Mutating a nanobody against a Rhizobium DUF982 protein

The target is a DUF982 domain-containing protein from Rhizobium: MSLRDCGQGVDVMQHSHGVWSSWVTVVFEHDNVRTLASPREALDVLQGEWPRPGGPRHRNAVNACRGALDKTTPLAIARASFLSACGEAGMACAVTAACPPHPVSITIP

The starting nanobody, numbered sequentially along its chain: EVQLVESGGGLVQAGGSLRLSCVASGIDASLLDVAWYRQPPGNERDWVATIDDDKTFYADSVKGRFTVSRDNAKNTLYLQMNSLEPEDTATYYCWDLDKDIWGQGTLVTVSS

The predicted pose of the binder on its target:
Amino acid sequence: MSLRDCGQGVDVMQHSHGVWSSWVTVVFEHDNVRTLASPREALDVLQGEWPRPGGPRHRNAVNACRGALDKTTPLAIARASFLSACGEAGMACAVTAACPPHPVSITIP
Amino acid sequence: EVQLVESGGGLVQAGGSLRLSCVASGIDASLLDVAWYRQPPGNERDWVATIDDDKTFYADSVKGRFTVSRDNAKNTLYLQMNSLEPEDTATYYCWDLDKDIWGQGTLVTVSS
Repeated sequence: MSLRDCGQGVDVMQHSHGVWSSWVTVVFEHDNVRTLASPREALDVLQGEWPRPGGPRHRNAVNACRGALDKTTPLAIARASFLSACGEAGMACAVTAACPPHPVSITIP
Repeated sequence: EVQLVESGGGLVQAGGSLRLSCVASGIDASLLDVAWYRQPPGNERDWVATIDDDKTFYADSVKGRFTVSRDNAKNTLYLQMNSLEPEDTATYYCWDLDKDIWGQGTLVTVSS
């Protein structure tokens, strides 16, 4: 696995399409594992059946992900805020190697 | 154990300047990716600025007025705030993005 290759291609696409360069894997109840690639996906989870909604880190993550969708908050801040909310909720989560399952266009800088 | 401590807040007149400090312990400041946040009274914490691998990013509301910097010799990150406005009144926090560690905050009050 080459994190550099996946991350570099995803980083270019992230600036254009709002996708993180490194994804987030979250473990829900009953070992239901999801991998999230973007603030959009994170926001959907945050506003869905979140285990302990309304805490300060949950609210910060909602605001940061909304800001990322509006392009007023950096994507990396949204990801870090989401990870913080997972910790607040007692959920296992981690940044995972960003190797998307589809071929992405590699833009040479 | 990693700790971040903010200081430098206070009362300032509109148009004035303040420099906030975020002193790190338990880790070299050169290894920190740090975001500054602020929480206006009765409101949520809002992102202000980030230093990430020596690249800096700013919220539109502070662009051109605020500057983040790093002084590795003092193990400190700074937020220089110029041309302050009453809307900048808030408790300011520094946040270690990787370790999810926040400082305790320093209050900035900008009077008209």

All structures and outcomes here are computed predictions, not measurements.

With A35I, the first candidate is likely a far poorer binder than the starting sequence. A35, in the binder's CDR1, only grazes the target's I77, and with isoleucine there the model finds no reliable binding arrangement. A branched side chain may need more room than this spot offers.

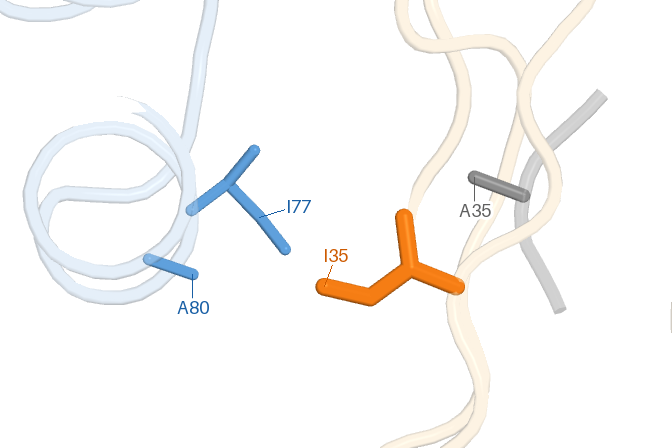
A35I near target I77 and A80, with the old side chain gray, the new one orange and target residues blue. Only one of the repeated predictions is pictured each time, with dashes for its possible hydrogen bonds; the text counts only contacts that most of the models share.

W95F leaves the binder much weaker in the prediction. The CDR3 tryptophan rests against A80 and S81 on a target helix, and the mutant has no dependable pose. Phenylalanine is aromatic too, but its single ring probably covers these small residues less well.

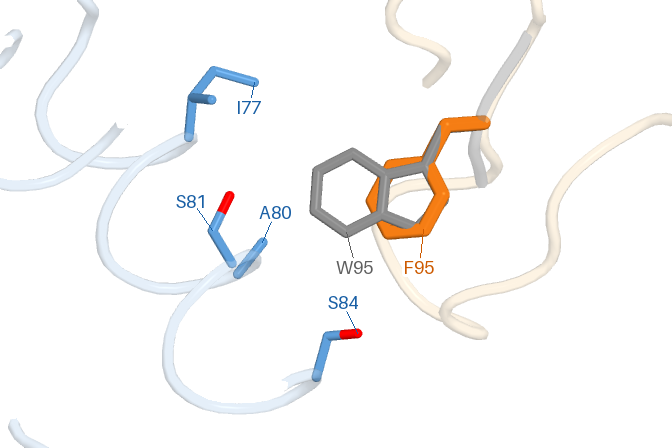
W95F laid onto the parent's pose, beside target I77, A80, S81 and S84.

The next candidate combines A35F, W95F, L97I and D100Y, and predicted binding is greatly diminished. In the parent sequence, CDR3's L97 lies against target I77 and A80, while D100 forms a salt bridge with target R57 and a hydrogen bond to S84. No convincing complex emerges. W95F is damaging alone, so this says little about the other three.

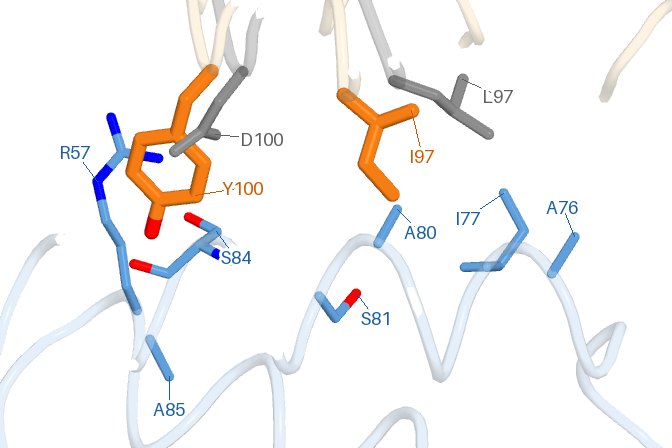
L97I and D100Y laid onto the parent's pose, near target R57, I77, A80 and S84.

T50Y with D54E, both in CDR2, brings a predicted improvement in affinity. T50 touches only target I77, whereas the tyrosine spreads across P74, A76 and I77, a nonpolar patch where a loop meets the helix. Position 54 makes no lasting contact either way. Elsewhere in the binder, F57 picks up P74 and Y37 loses I77. The tyrosine looks the likelier cause, though the pair cannot separate them. This becomes the parent sequence.

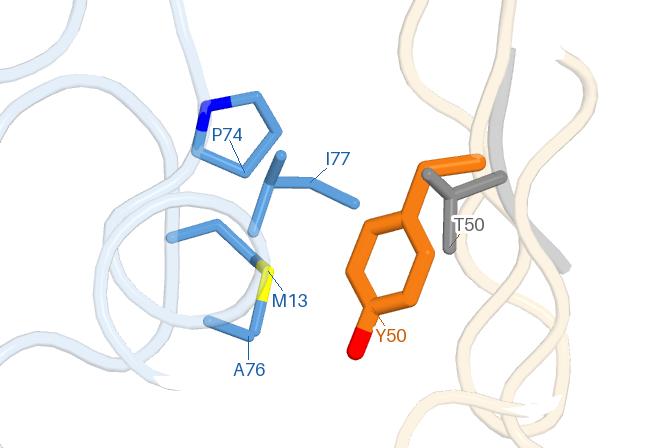
T50Y beside target P74, A76 and I77.

Carrying F57Q in CDR2, the binder is expected to hold the target more strongly than the parent sequence does. Both side chains lean on target P74, so the contacts don't explain the gain. The glutamine is carried forward.

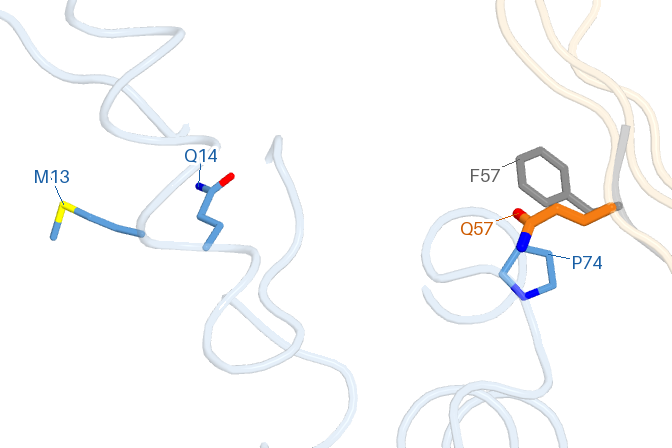
F57Q near target M13, Q14 and P74.

Q57R with D100Y likely makes a far poorer binder, and the model cannot place it with confidence. The parent's Q57 touches target P74, and its D100 pairs with the target's own R57. Tyrosine has no negative charge to offer that arginine, a plausible cause, but either mutation could be responsible.

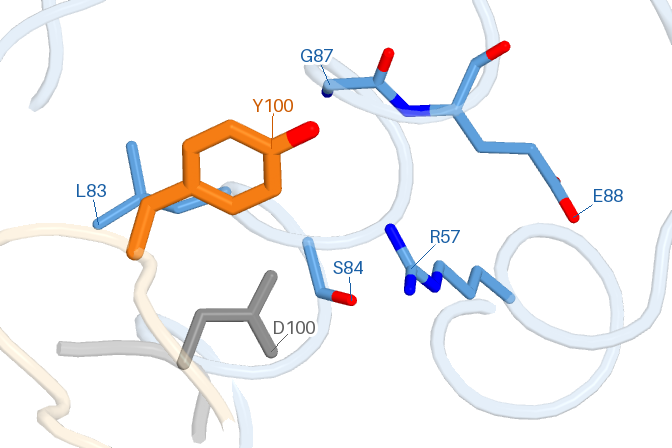
D100Y near target R57, L83, S84 and E88.

A35D and Y50F leave the binder much weaker by prediction. The nanobody docks differently: D35, replacing the alanine beside target I77, forms a salt bridge with target R57 and a hydrogen bond to S84. F50 meets target R57, G87 and E88 in place of the tyrosine's P74, A76 and I77. A charge beside nonpolar I77 may disfavor the original pose, though the lost hydroxyl could also matter.

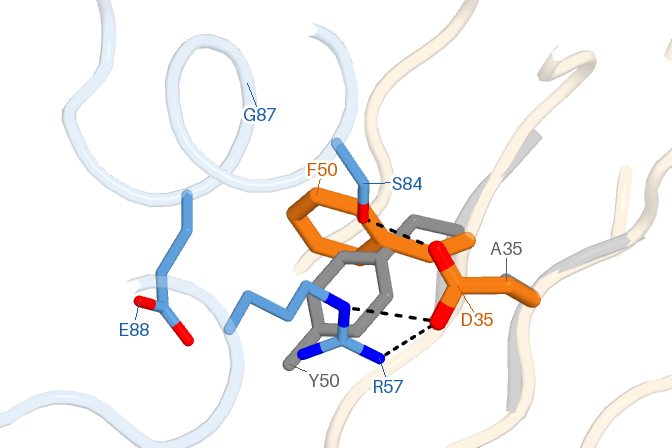
Y50F and A35D, with the old binder laid onto the new pose, near target R57, S84, G87 and E88.

For L97F plus D100E, modelled binding is sharply diminished, and no trustworthy pose remains. The parent's L97 now fits against target A76, I77 and A80, where a ring may sit awkwardly. Glutamate keeps D100's charge, but its extra carbon could misalign the links to target R57 and S84.

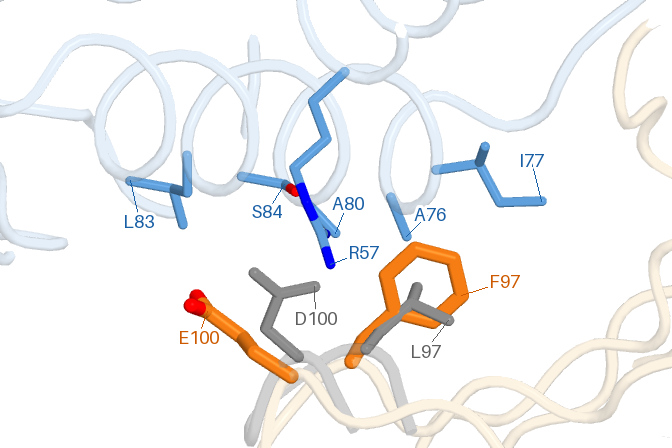
L97F and D100E laid onto the parent's pose, near target R57, A76, I77, A80 and S84.

Y50T brings a decline in predicted affinity from the parent sequence. The restored threonine reaches only target I77, giving up P74 and A76. This reversal isolates position 50 and supports the idea that the tyrosine helps by covering more of the patch.

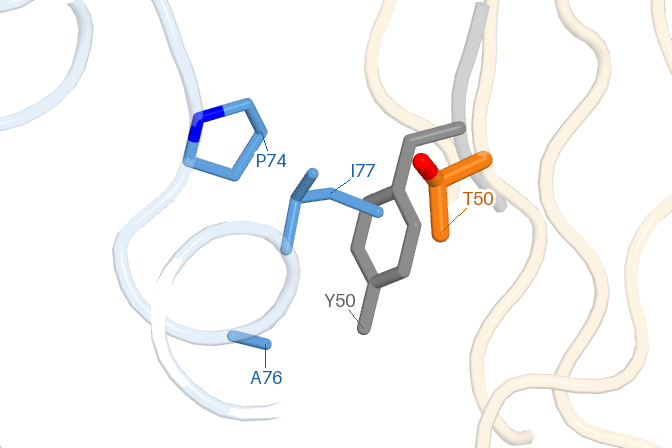
Y50T beside target P74, A76 and I77.

With A35L, the predicted interaction is far weaker than the parent's. The alanine's light touch on target I77 gives way to no reliable complex. Leucine branches farther from the backbone than isoleucine yet fares similarly, suggesting that bulk is the trouble for both.

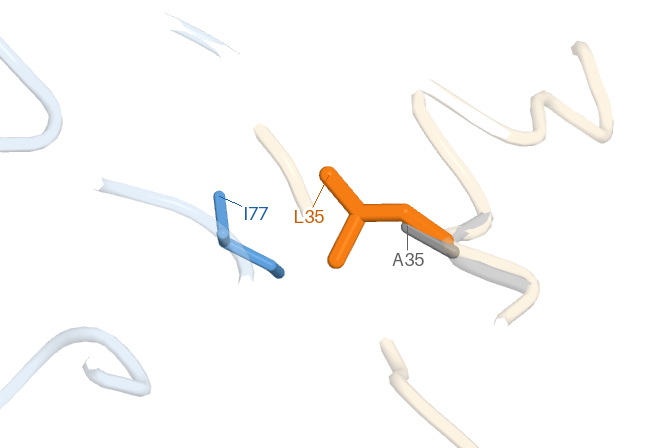
A35L laid onto the parent's pose, next to target I77.

A35G, W95Y, L97R and D100G together likely give a far poorer binder, with no credible pose. They remove the methyl group near target I77, shrink the ring on A80 and S81, put a charge against the nonpolar helix face, and delete the acid that meets target R57. Any of these could contribute.

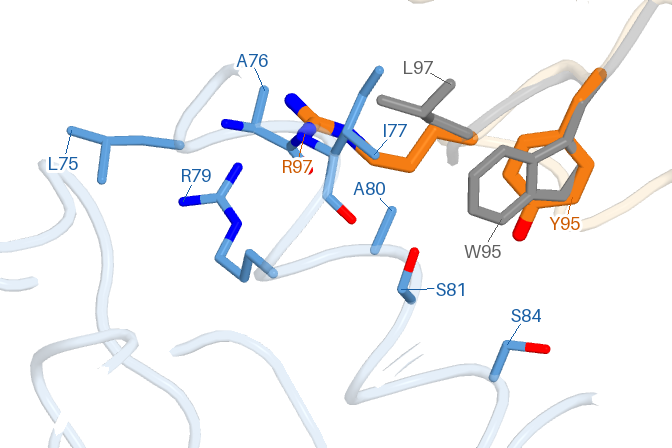
L97R and W95Y laid onto the parent's pose, near target A76, I77, A80 and S81.

L97M and D100A leave the binder much weaker in the model, which settles on no firm arrangement. Methionine is nonpolar like the leucine on target A76, I77 and A80, but more flexible. Alanine can make neither D100's salt bridge to target R57 nor its hydrogen bond to S84. That seems the larger loss, although the two are not separated.

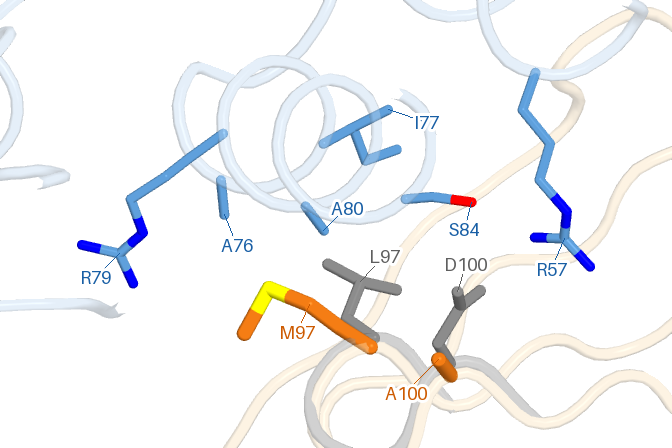
L97M and D100A laid onto the parent's pose, near target R57, I77, A80 and S84.

With L97F alone, predicted binding is diminished. The ring keeps target I77 and A80 but loses A76, and the binder's framework E44 gains packing against target R59. Leucine seems the better shape for this helix face. The drop is milder than with D100E included, hinting that the glutamate does harm of its own.

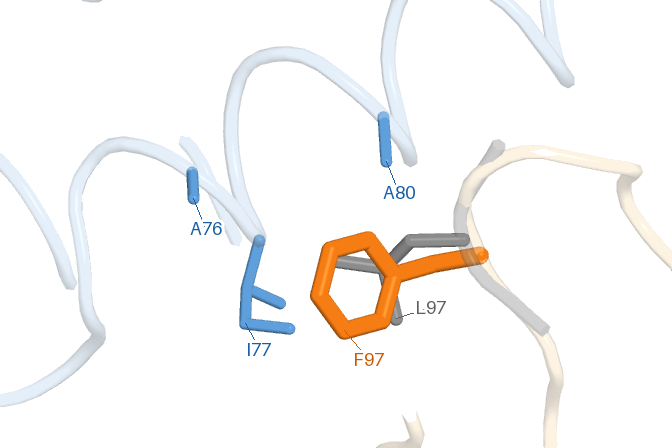
L97F against target A76, I77 and A80.

V34M, D53E, K55G and D98N yield a computed improvement over the parent sequence. These positions, spread over all three CDRs, make no persistent target contact before or after. The binder's framework W47 does gain a hydrogen bond to target T73, so the mutations may act indirectly, perhaps by adjusting the loops. None can be credited individually, and all four pass into the parent sequence.

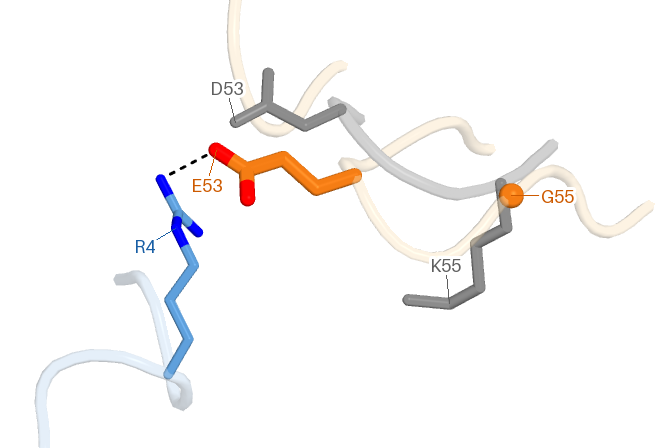
D53E and K55G, shown with target R4.

Carrying Y50R, W95F, N98L and D100Q, the binder is predicted to interact far more weakly, and it has no dependable pose. N98 has no steady contact to lose, but the other mutations replace the ring on target P74, A76 and I77, the tryptophan on A80 and S81, and the charge facing R57. W95F could account for the result by itself.

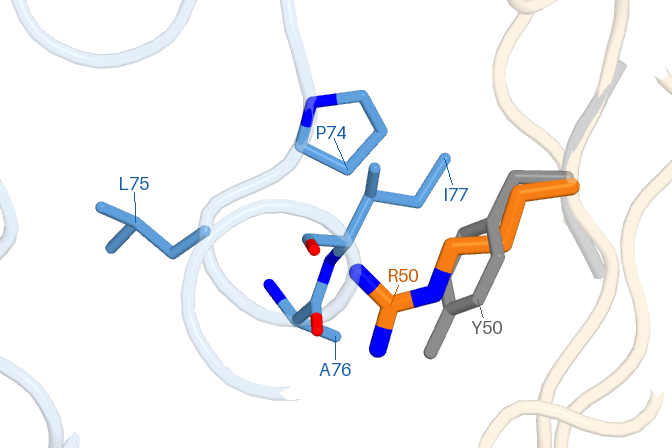
Y50R laid onto the parent's pose, near target P74, A76 and I77.

L97Y likely makes a far poorer binder than the parent sequence. Of leucine's three partners, target A76, I77 and A80, the tyrosine keeps only A80, and the binder's W47 loses its hydrogen bond to T73. As with phenylalanine, a ring seems to fit badly, and the polar hydroxyl may add to the mismatch.

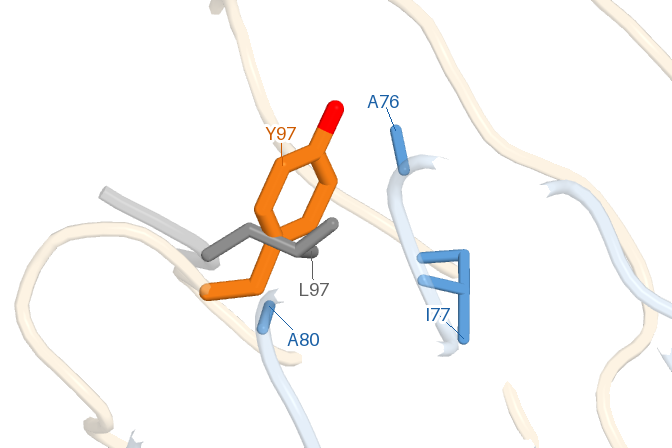
L97Y beside target A76, I77 and A80.

The best design overall carries V34M, T50Y, D53E, D54E, K55G, F57Q and D98N. It is predicted to bind far better than the start, with a confidently modelled interface.

Its sequence: EVQLVESGGGLVQAGGSLRLSCVASGIDASLLDMAWYRQPPGNERDWVAYIDEEGTQYADSVKGRFTVSRDNAKNTLYLQMNSLEPEDTATYYCWDLNKDIWGQGTLVTVSS

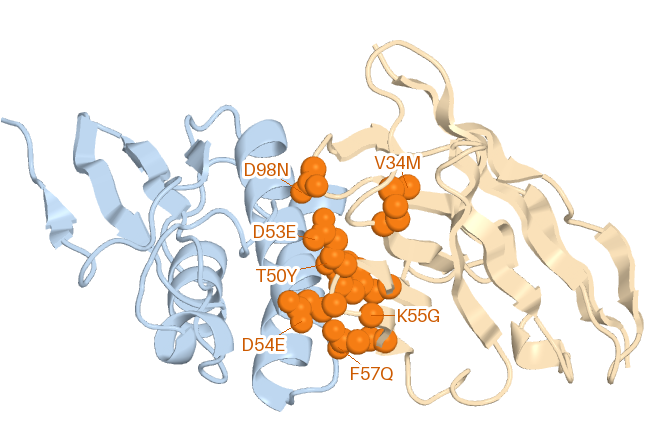
The final complex, with the target pale blue, the binder pale orange and side chains that differ from the start as orange spheres.

The predictions favor a binder that covers the target's T73 and P74 loop and the helix face from A76 to S84. On the binder, that means a broad tyrosine at 50 over P74, A76 and I77, a leucine at 97 against A76, I77 and A80, and a tryptophan at 95 across A80 and S81. Glutamine is preferred to phenylalanine at 57, for reasons the contacts leave open. W47, never mutated, lies on T73, P74 and I77 and hydrogen-bonds to T73.

Two binder acids meet the target's arginines: E44 pairs with R59, and D100 pairs with R57 while hydrogen-bonding to S84. E44 is untested and D100 is never changed alone, but every candidate that replaces D100 fares much worse. The predictions also favor keeping alanine at 35, and they argue against bulk there, a smaller ring at 95, a return to threonine at 50, and aromatic side chains at 97.